The starting design was a 94-residue helical minibinder that laid its second and third helices against a largely helical patch of the target, a DUF2132 domain-containing protein from Enterobacterales.

Target sequence: MANHSSEDPLHGVTLEALLNMLVARFGWEQLAKRININCFKSDPSIKSSLKFLRRTPWARKEVEDLYIASLKDDHSAKPEMPTDNPWNSRQRKS

Starting design: PSDAERARRLARRFGRLLRRVDREARRRGTDRPSLADVQELLNIMVDLIVALDDVAPPASVDALAAVFSEVHRNRERAEIRPFKRFYRRLRAIL

Folding the sequences together gives this model.
């Protein structure tokens, strides 16, 4: 169903933006539980996490897969973020 | 402290822990540390990769990340030898 290049849920989404969304949605603690990697546990930051993820393709894929899964779980027609919010929200039904 | 100084401190911590873990495993008649010890070593390896990102040649950091990824994938059955390999490569950078 969503197996198109232009329909790729990661299209146009930088790793940094994706990670910011995950941290905003789950927090570092929940993120660390789902992906058991120290960069999310010990003094976590977007910057340090990006440094690690750039060098570990399997870990990057786990983060990307979590993002995609989170889009599928967001199946309601809930209101988007407030207007003029720079956060790149996506209305994904999974 | 600079990223290089931080990396050296982490390397000393890793070396001390590795020697203790190796000694304890030999005392138990095994080449496999406990899962708790494996996880502690893996945590320091992540911190080292992050600290060295801007300090060491990219290929050298990639080589360290490759060893980390190998051990992480097999962490429940990890042996001492890959950690020693990581440490030797780390010392060659520092």
């Amino acid at each position: 169903m969503a197996n198109h290049s232009s329909e790729d849920p990661l299209h146009g989404v930088t790793l940094e933006a994706l990670l910011n969304m995950l941290v905003a949605r789950f927090g570092w603690e929940q993120l660390a539980k789902r992906i058991n990697i120290n960069c999310f546990k010990s003094d976590p930051s977007i910057k340090s996490s990006l440094k690690f993820l750039r060098r570990t393709p399997w870990a990057r894929k786990e983060v990307e897969d979590l993002y995609i899964a989170s889009l599928k779980d967001d199946h309601s027609a809930k209101p988007e973020m407030p207007t003029d919010n720079p956060w790149n929200s996506r209305q994904r039904k999974s | 402290p600079s990223d290089a100084e931080r990396a050296r401190r982490l390397a000393r911590r890793f070396g001390r822990l590795l020697r203790r873990v190796d000694r304890e495993a030999r005392r138990r008649g095994t080449d496999r540390p406990s899962l708790a010890d494996v996880q502690e070593l893996l945590n320091i390896m992540v911190d080292l990769i992050v600290a060295l990102d801007d300090v060491a040649p990219p290929a050298s950091v990639d080589a360290l990340a490759a060893v980390f990824s190998e051990v992480h994938r097999n962490r429940e059955r990890a042996e001492i030898r890959p950690f020693k390999r990581f440490y030797r490569r780390l010392r060659a950078i520092l």

All structures and outcomes here were computed rather than measured, with each change's effect inferred from the predicted interface.

On binder helix 2, N43 and D47 hydrogen-bonded to target N38, V46 rested against target N38, C39 and F52, and V50 met target S48. The binder's acidic D53 and D62 formed salt bridges with target R55, and its loop residue D54 formed one with target K51. On helix 3, P58 and V61 also engaged target R55, while F68, S69 and H72 gathered around target W58.

## Variant 1: N43Q/P58K

The N43Q/P58K changes decreased predicted affinity. On helix 2, the longer glutamine hydrogen-bonded to both the backbone and side chain of target N38 and reached target S42. On helix 3, however, lysine only grazed target R55, and the backbone hydrogen bond made by proline was gone. That loss, or placing a positive charge near arginine, may have outweighed the new contacts.

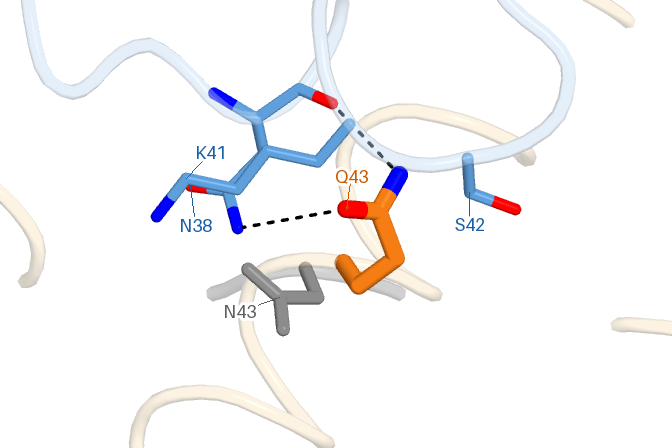
N43Q beside target N38, K41 and S42, with the old side chain gray, the new one orange and target residues blue. Throughout, dashed lines are the polar contacts of just the one model drawn; the text follows the consensus of the predictions, so the two can differ.

## Variant 2: D53E/S69D

With D53E/S69D, predicted affinity fell sharply. Binder D53 had lain against target K51 and paired with R55, while binder S69 had hydrogen-bonded to target W58. The variant could not be placed reliably, so its contacts were unknown. A longer acid at 53 or a new charge beside the tryptophan could each have been responsible.

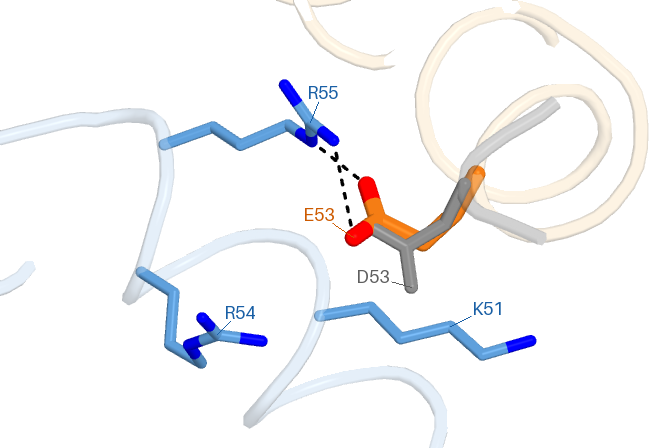
D53E with target K51, R54 and R55.

## Variant 3: D53W/H72W

Introducing two tryptophans, D53W/H72W, caused a large decrease in predicted affinity. The first removed a charge that had paired with target R55, and the second enlarged a ring already touching target W58. No dependable binding arrangement emerged, leaving lost charge pairing and crowding as possibilities only.

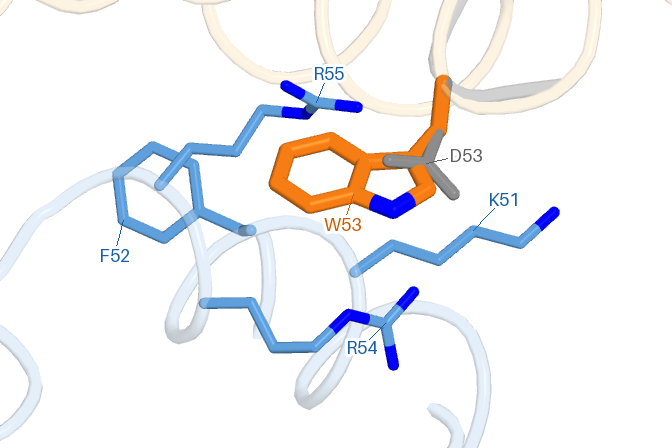
D53W near target K51, F52, R54 and R55, with the variant laid onto the earlier design's pose.

## Variant 4: N43D/A65V

Predicted affinity decreased with N43D/A65V. Aspartate kept asparagine's contacts with target N38 and added a salt bridge to target K41. On helix 3, valine pressed against target R55, where alanine had only brushed R55 and T56. These apparent gains did not explain the decrease, and the starting design remained the working design.

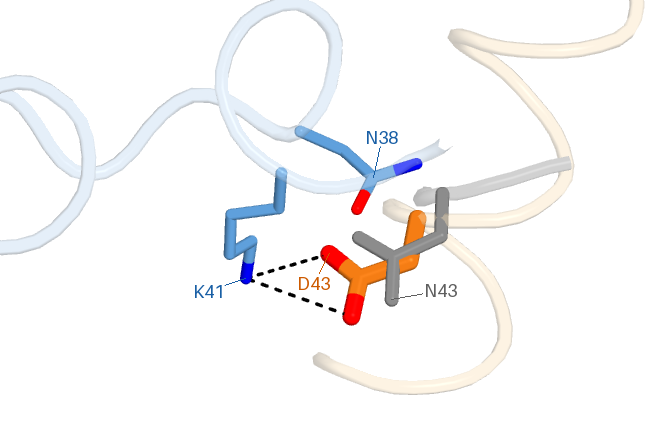
N43D alongside target N38 and K41.

## Variant 5: S69T/H72S

The helix 3 pair S69T/H72S lowered predicted affinity greatly. Both original residues had touched target W58, with the serine also forming a hydrogen bond. Threonine retained a hydroxyl but added a methyl branch, and serine at 72 was much shorter than histidine. Either might have spoiled the fit around the tryptophan, though the modelled complex was too uncertain to tell.

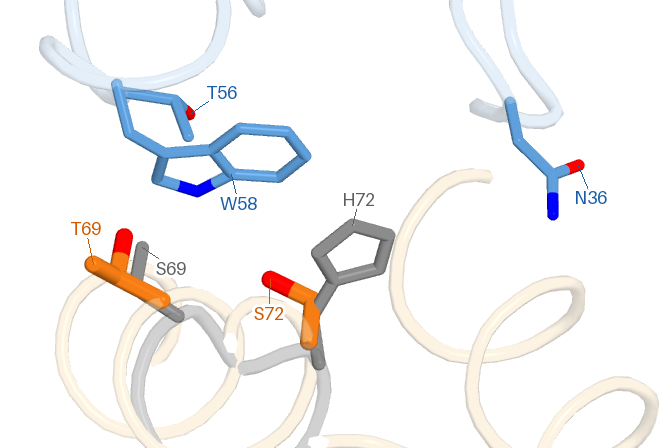
S69T/H72S with target N36, T56 and W58.

## Variant 6: D47Y/D53E

A steep drop in predicted affinity followed D47Y/D53E. These helix 2 aspartates had supplied a hydrogen bond to target N38 and a salt bridge to target R55, respectively, and no trustworthy structure showed what replaced them. D53E had now appeared in two large decreases, but never alone.

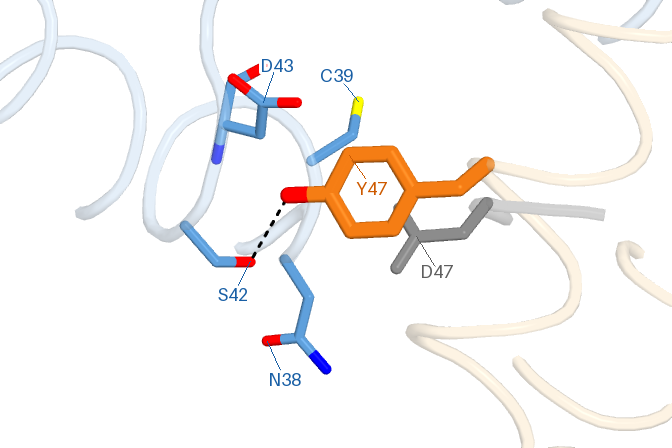
D47Y near target N38, C39, S42 and D43.

## Variant 7: P58W/D62E

Combining P58W/D62E markedly decreased predicted affinity. Both binder positions had held target R55, proline through a backbone hydrogen bond and aspartate through a salt bridge. Larger side chains may have been hard to fit around that arginine, but the binder's placement was too doubtful to confirm this.

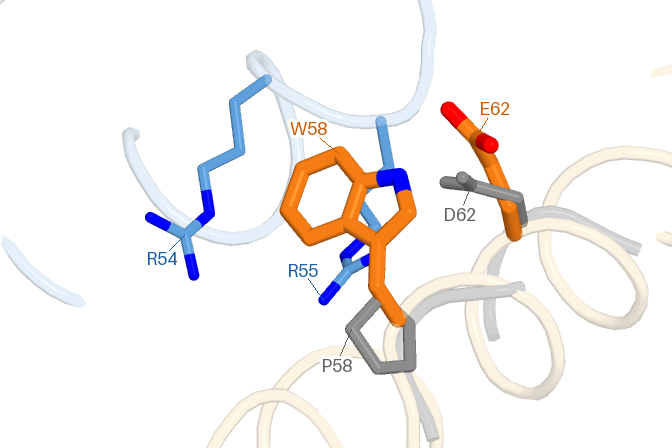
P58W/D62E beside target R54 and R55.

## Variant 8: Q39R/F68M

For Q39R/F68M, predicted affinity went down. Glutamine on helix 2 had only skimmed target N36, and arginine found no lasting partner. Methionine preserved phenylalanine's contacts with target F52 and W58, and binder V50 gained contact with F52. A flexible chain may have suited these aromatic neighbours less well than a flat ring, although that change was not tested separately.

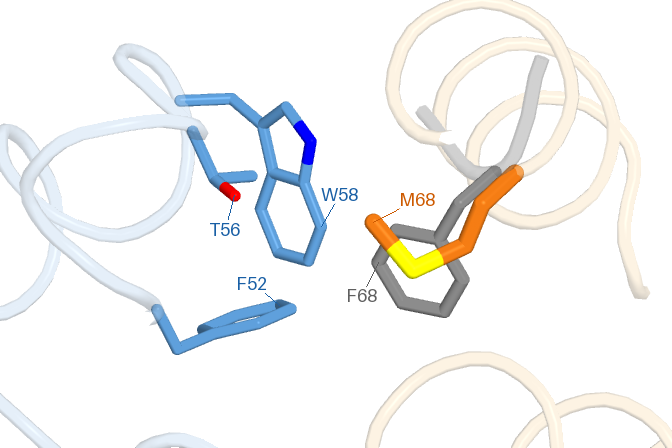
F68M with target F52, T56 and W58.

## Variant 9: F68I/S69F

The adjacent changes F68I/S69F brought a large decrease in predicted affinity. Isoleucine lost the original ring's contact with target F52 and scarcely reached W58. Phenylalanine at 69 still touched target W58 but lacked serine's hydrogen bond. Binder P58 also lost its backbone hydrogen bond to target R55, suggesting a disturbance along helix 3.

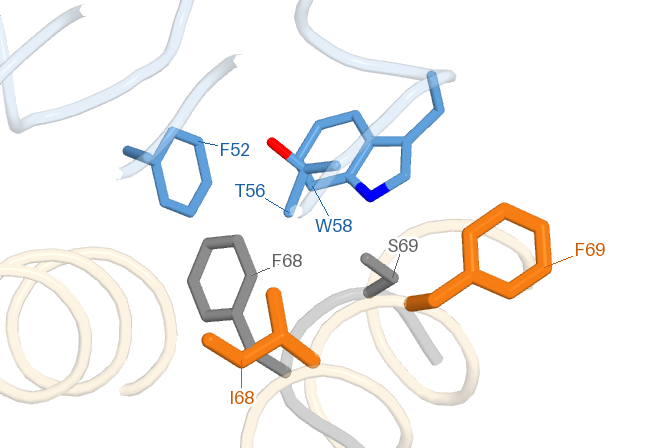
F68I/S69F near target F52, T56 and W58.

## Variant 10: P58S/F68Y

With P58S/F68Y, predicted affinity increased. Serine kept the backbone hydrogen bond to target R55 and added another hydrogen bond to it, as a small hydroxyl-bearing side chain can. Tyrosine preserved the aromatic packing against target F52 and W58. The extra bond offered a plausible explanation, but either change could have contributed. Both were carried forward in the new working design.

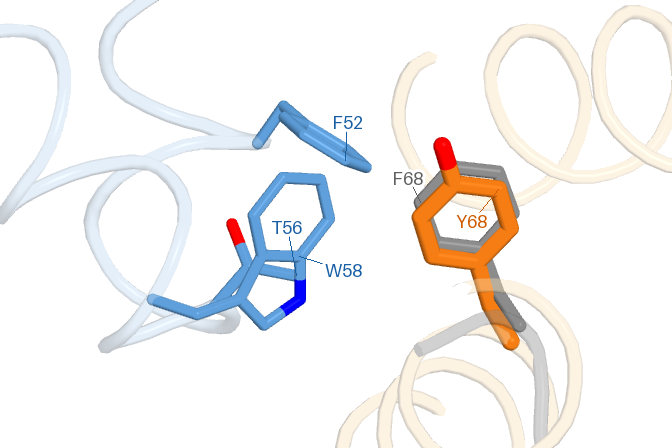
F68Y alongside target F52, T56 and W58.

## Variant 11: A65V/R89L

Predicted affinity was essentially unchanged by A65V/R89L. Valine extended alanine's contact with target R55 to T56, while position 89 on helix 4 had no persistent target contact in either form. Binder N43 and Y68 gained hydrogen bonds to target N38, but N43 lost its packing there and binder V46 lost contact with target F52. Gains and losses may have cancelled, and neither change was kept.

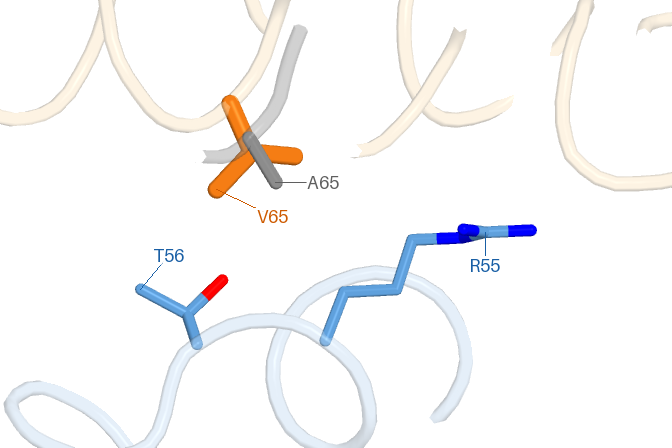
A65V beside target R55 and T56.

## Variant 12: D47Y/S69G

The D47Y/S69G pair sharply reduced predicted affinity. Tyrosine exchanged aspartate's hydrogen bond to target N38 for packing and hydrogen bonds at target S42. Glycine gave up serine's hydrogen bond and nearly all its contact with target W58, and its flexible backbone may also have loosened helix 3. The new contacts apparently did not compensate.

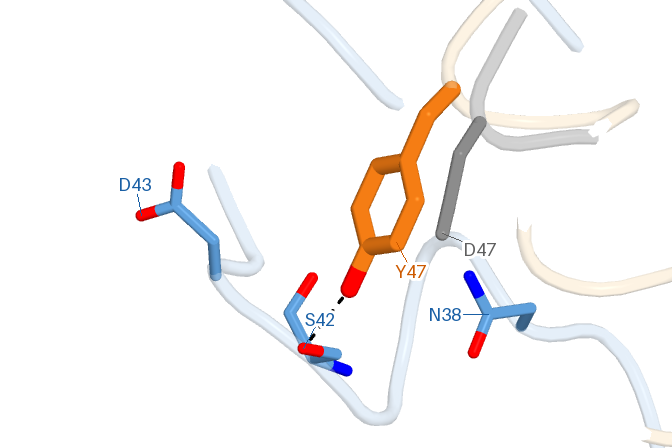
D47Y with target N38, S42 and D43.

## Variant 13: N43D/V46S

An increase in predicted affinity followed N43D/V46S. On helix 2, aspartate kept the packing against target N38 and made a backbone hydrogen bond that asparagine lacked in the working design. Serine only brushed target N38, C39 and F52, where valine had packed, and binder I49 lost contact with F52.

The contacts explained this only partly. N43D had accompanied a decrease in variant 4, so any benefit seemed to depend on context, and a smaller, polar residue at 46 may have mattered. This variant became the working design.

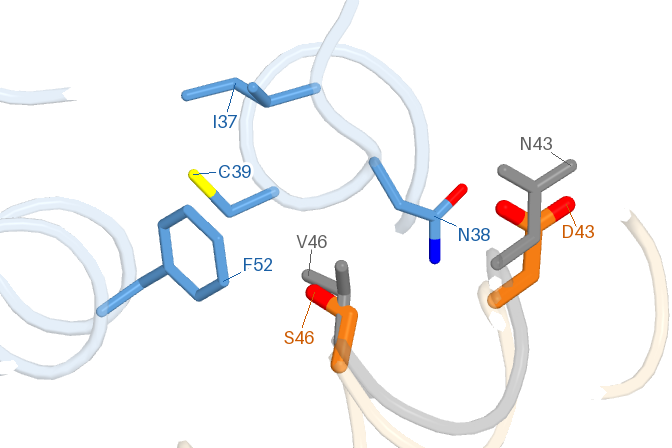
N43D/V46S near target I37, N38, C39 and F52.

## Variant 14: I49K/A65L

Predicted affinity dropped steeply with I49K/A65L. Binder I49 on helix 2 had been just within reach of target R55, and A65 on helix 3 had rested against it. Lysine might have repelled the arginine, or leucine crowded it, but there was no reliable complex in which to check either idea.

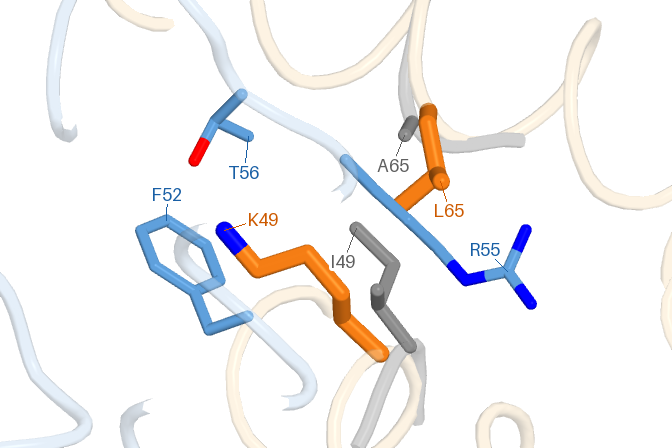
I49K/A65L with target F52, R55 and T56, the variant superimposed on the earlier design's pose.

## Variant 15: D53M/Y68W

The changes D53M/Y68W greatly decreased predicted affinity. Methionine touched target K51, F52 and R55 but could not retain aspartate's salt bridge. Tyrosine had by now lain against target F52 and T56, and tryptophan additionally reached I37 and A59.

Elsewhere, binder Q39 engaged target N36 and binder D43 paired with target K41. However, binder V50 left target S48, and target W58 lost both its hydrogen bond with S69 and its packing with H72. The larger ring may have shifted the binder at the expense of more useful contacts.

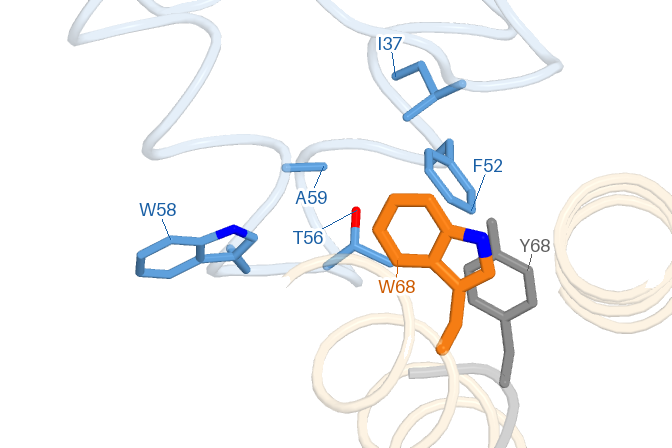
Y68W among target I37, F52, T56, W58 and A59.

## Variant 16: D3L/V50A

A large decrease in predicted affinity came with D3L/V50A. Position 3 on helix 1 only grazed target K51 before and after. At 50, valine had packed against target S48 and F52, whereas alanine hardly reached S48 and K51. Losing that nonpolar bulk seemed the likelier cause, even though binder I49 gained contacts with target F52 and R55.

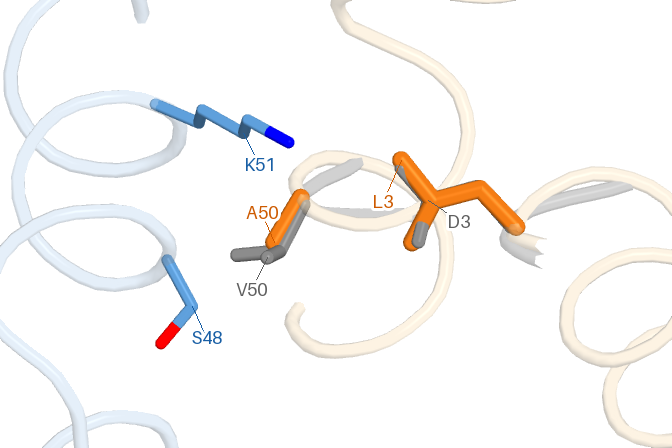
D3L/V50A near target S48 and K51, with the old binder laid onto the new pose.

## Variant 17: S46T/S58Q

Predicted affinity declined with S46T/S58Q. Threonine, branched like the original valine, restored packing against target N38, C39 and F52, and binder I49 again met F52. Glutamine retained the backbone hydrogen bond to target R55 but lost serine's additional one. The result fitted a preference for serine at one or both positions, without separating them.

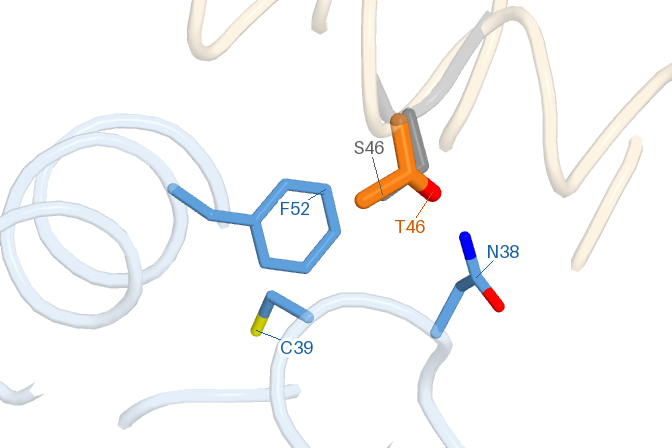
S46T beside target N38, C39 and F52.

## Variant 18: D62W/H72Y

The D62W/H72Y pair left predicted affinity about level. Tryptophan replaced the salt bridge to target R55 with packing, plausibly because aromatic rings can lie favorably against arginine. Tyrosine kept histidine's contact with target W58 and hydrogen-bonded to the backbone of target N36. Binder I49 and S69 also gained packing against target R55 and W58, respectively. These gains may have offset the lost charge pair, and the working design stayed as it was.

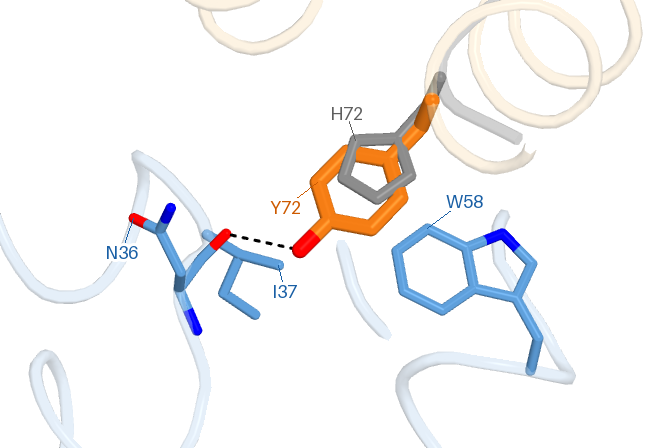
H72Y with target N36, I37 and W58.

## Variant 19: S46K/D54L

With S46K/D54L, predicted affinity decreased substantially. Lysine put a long, charged chain where serine had lightly touched target N38, C39 and F52, and leucine removed the loop acid that had paired with target K51. Either could have been costly, but the variant had no well-defined position on the target.

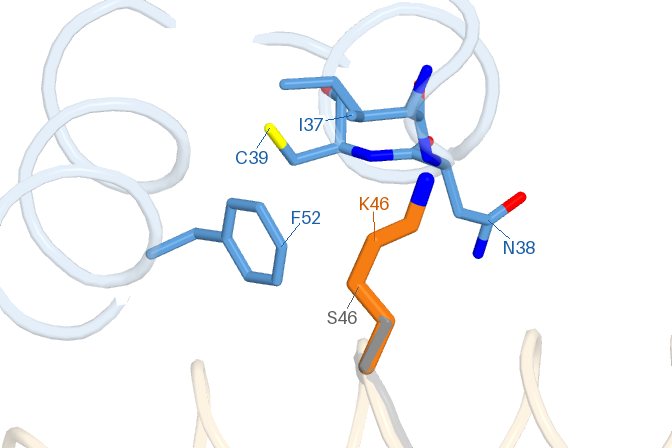
S46K near target I37, N38, C39 and F52, with the variant overlaid on the earlier design's pose.

## The final design

The best design overall was variant 13, which carried N43D/V46S/P58S/F68Y relative to the start. Its predicted affinity was far higher than the starting design's, and its interface was modelled with confidence.

Final sequence: PSDAERARRLARRFGRLLRRVDREARRRGTDRPSLADVQELLDIMSDLIVALDDVAPSASVDALAAVYSEVHRNRERAEIRPFKRFYRRLRAIL

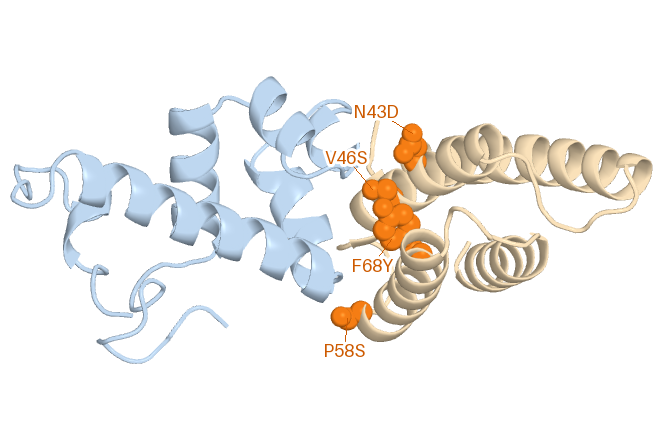
The whole final complex, with the target pale blue, the binder pale orange and side chains that differ from the start as orange spheres.

## What the target wanted from a binder

The predictions favored short acids facing target K51 and R55, supplied by binder D53, D54 and D62, with S58 hydrogen-bonding to the arginine and the compact V61 and A65 resting against it. Around target N38, they favored binder D43 and D47 together with a small serine at 46. Target F52 was best served by a nonpolar valine at 50 and a single aromatic ring at 68, and target W58 by serine at 69 and a ring of modest size at 72.

The predictions argued against replacing binder D53 or S69, since every such variant lost heavily, and against tyrosine at 47, alanine at 50 or lysine at 46, 49 or 58. Position 62 was more forgiving, accepting tryptophan alongside H72Y. Because changes always came in pairs, these preferences remained inferences, but together they favored small adjustments that preserved charge pairs and hydrogen bonds over bulk that merely added contacts.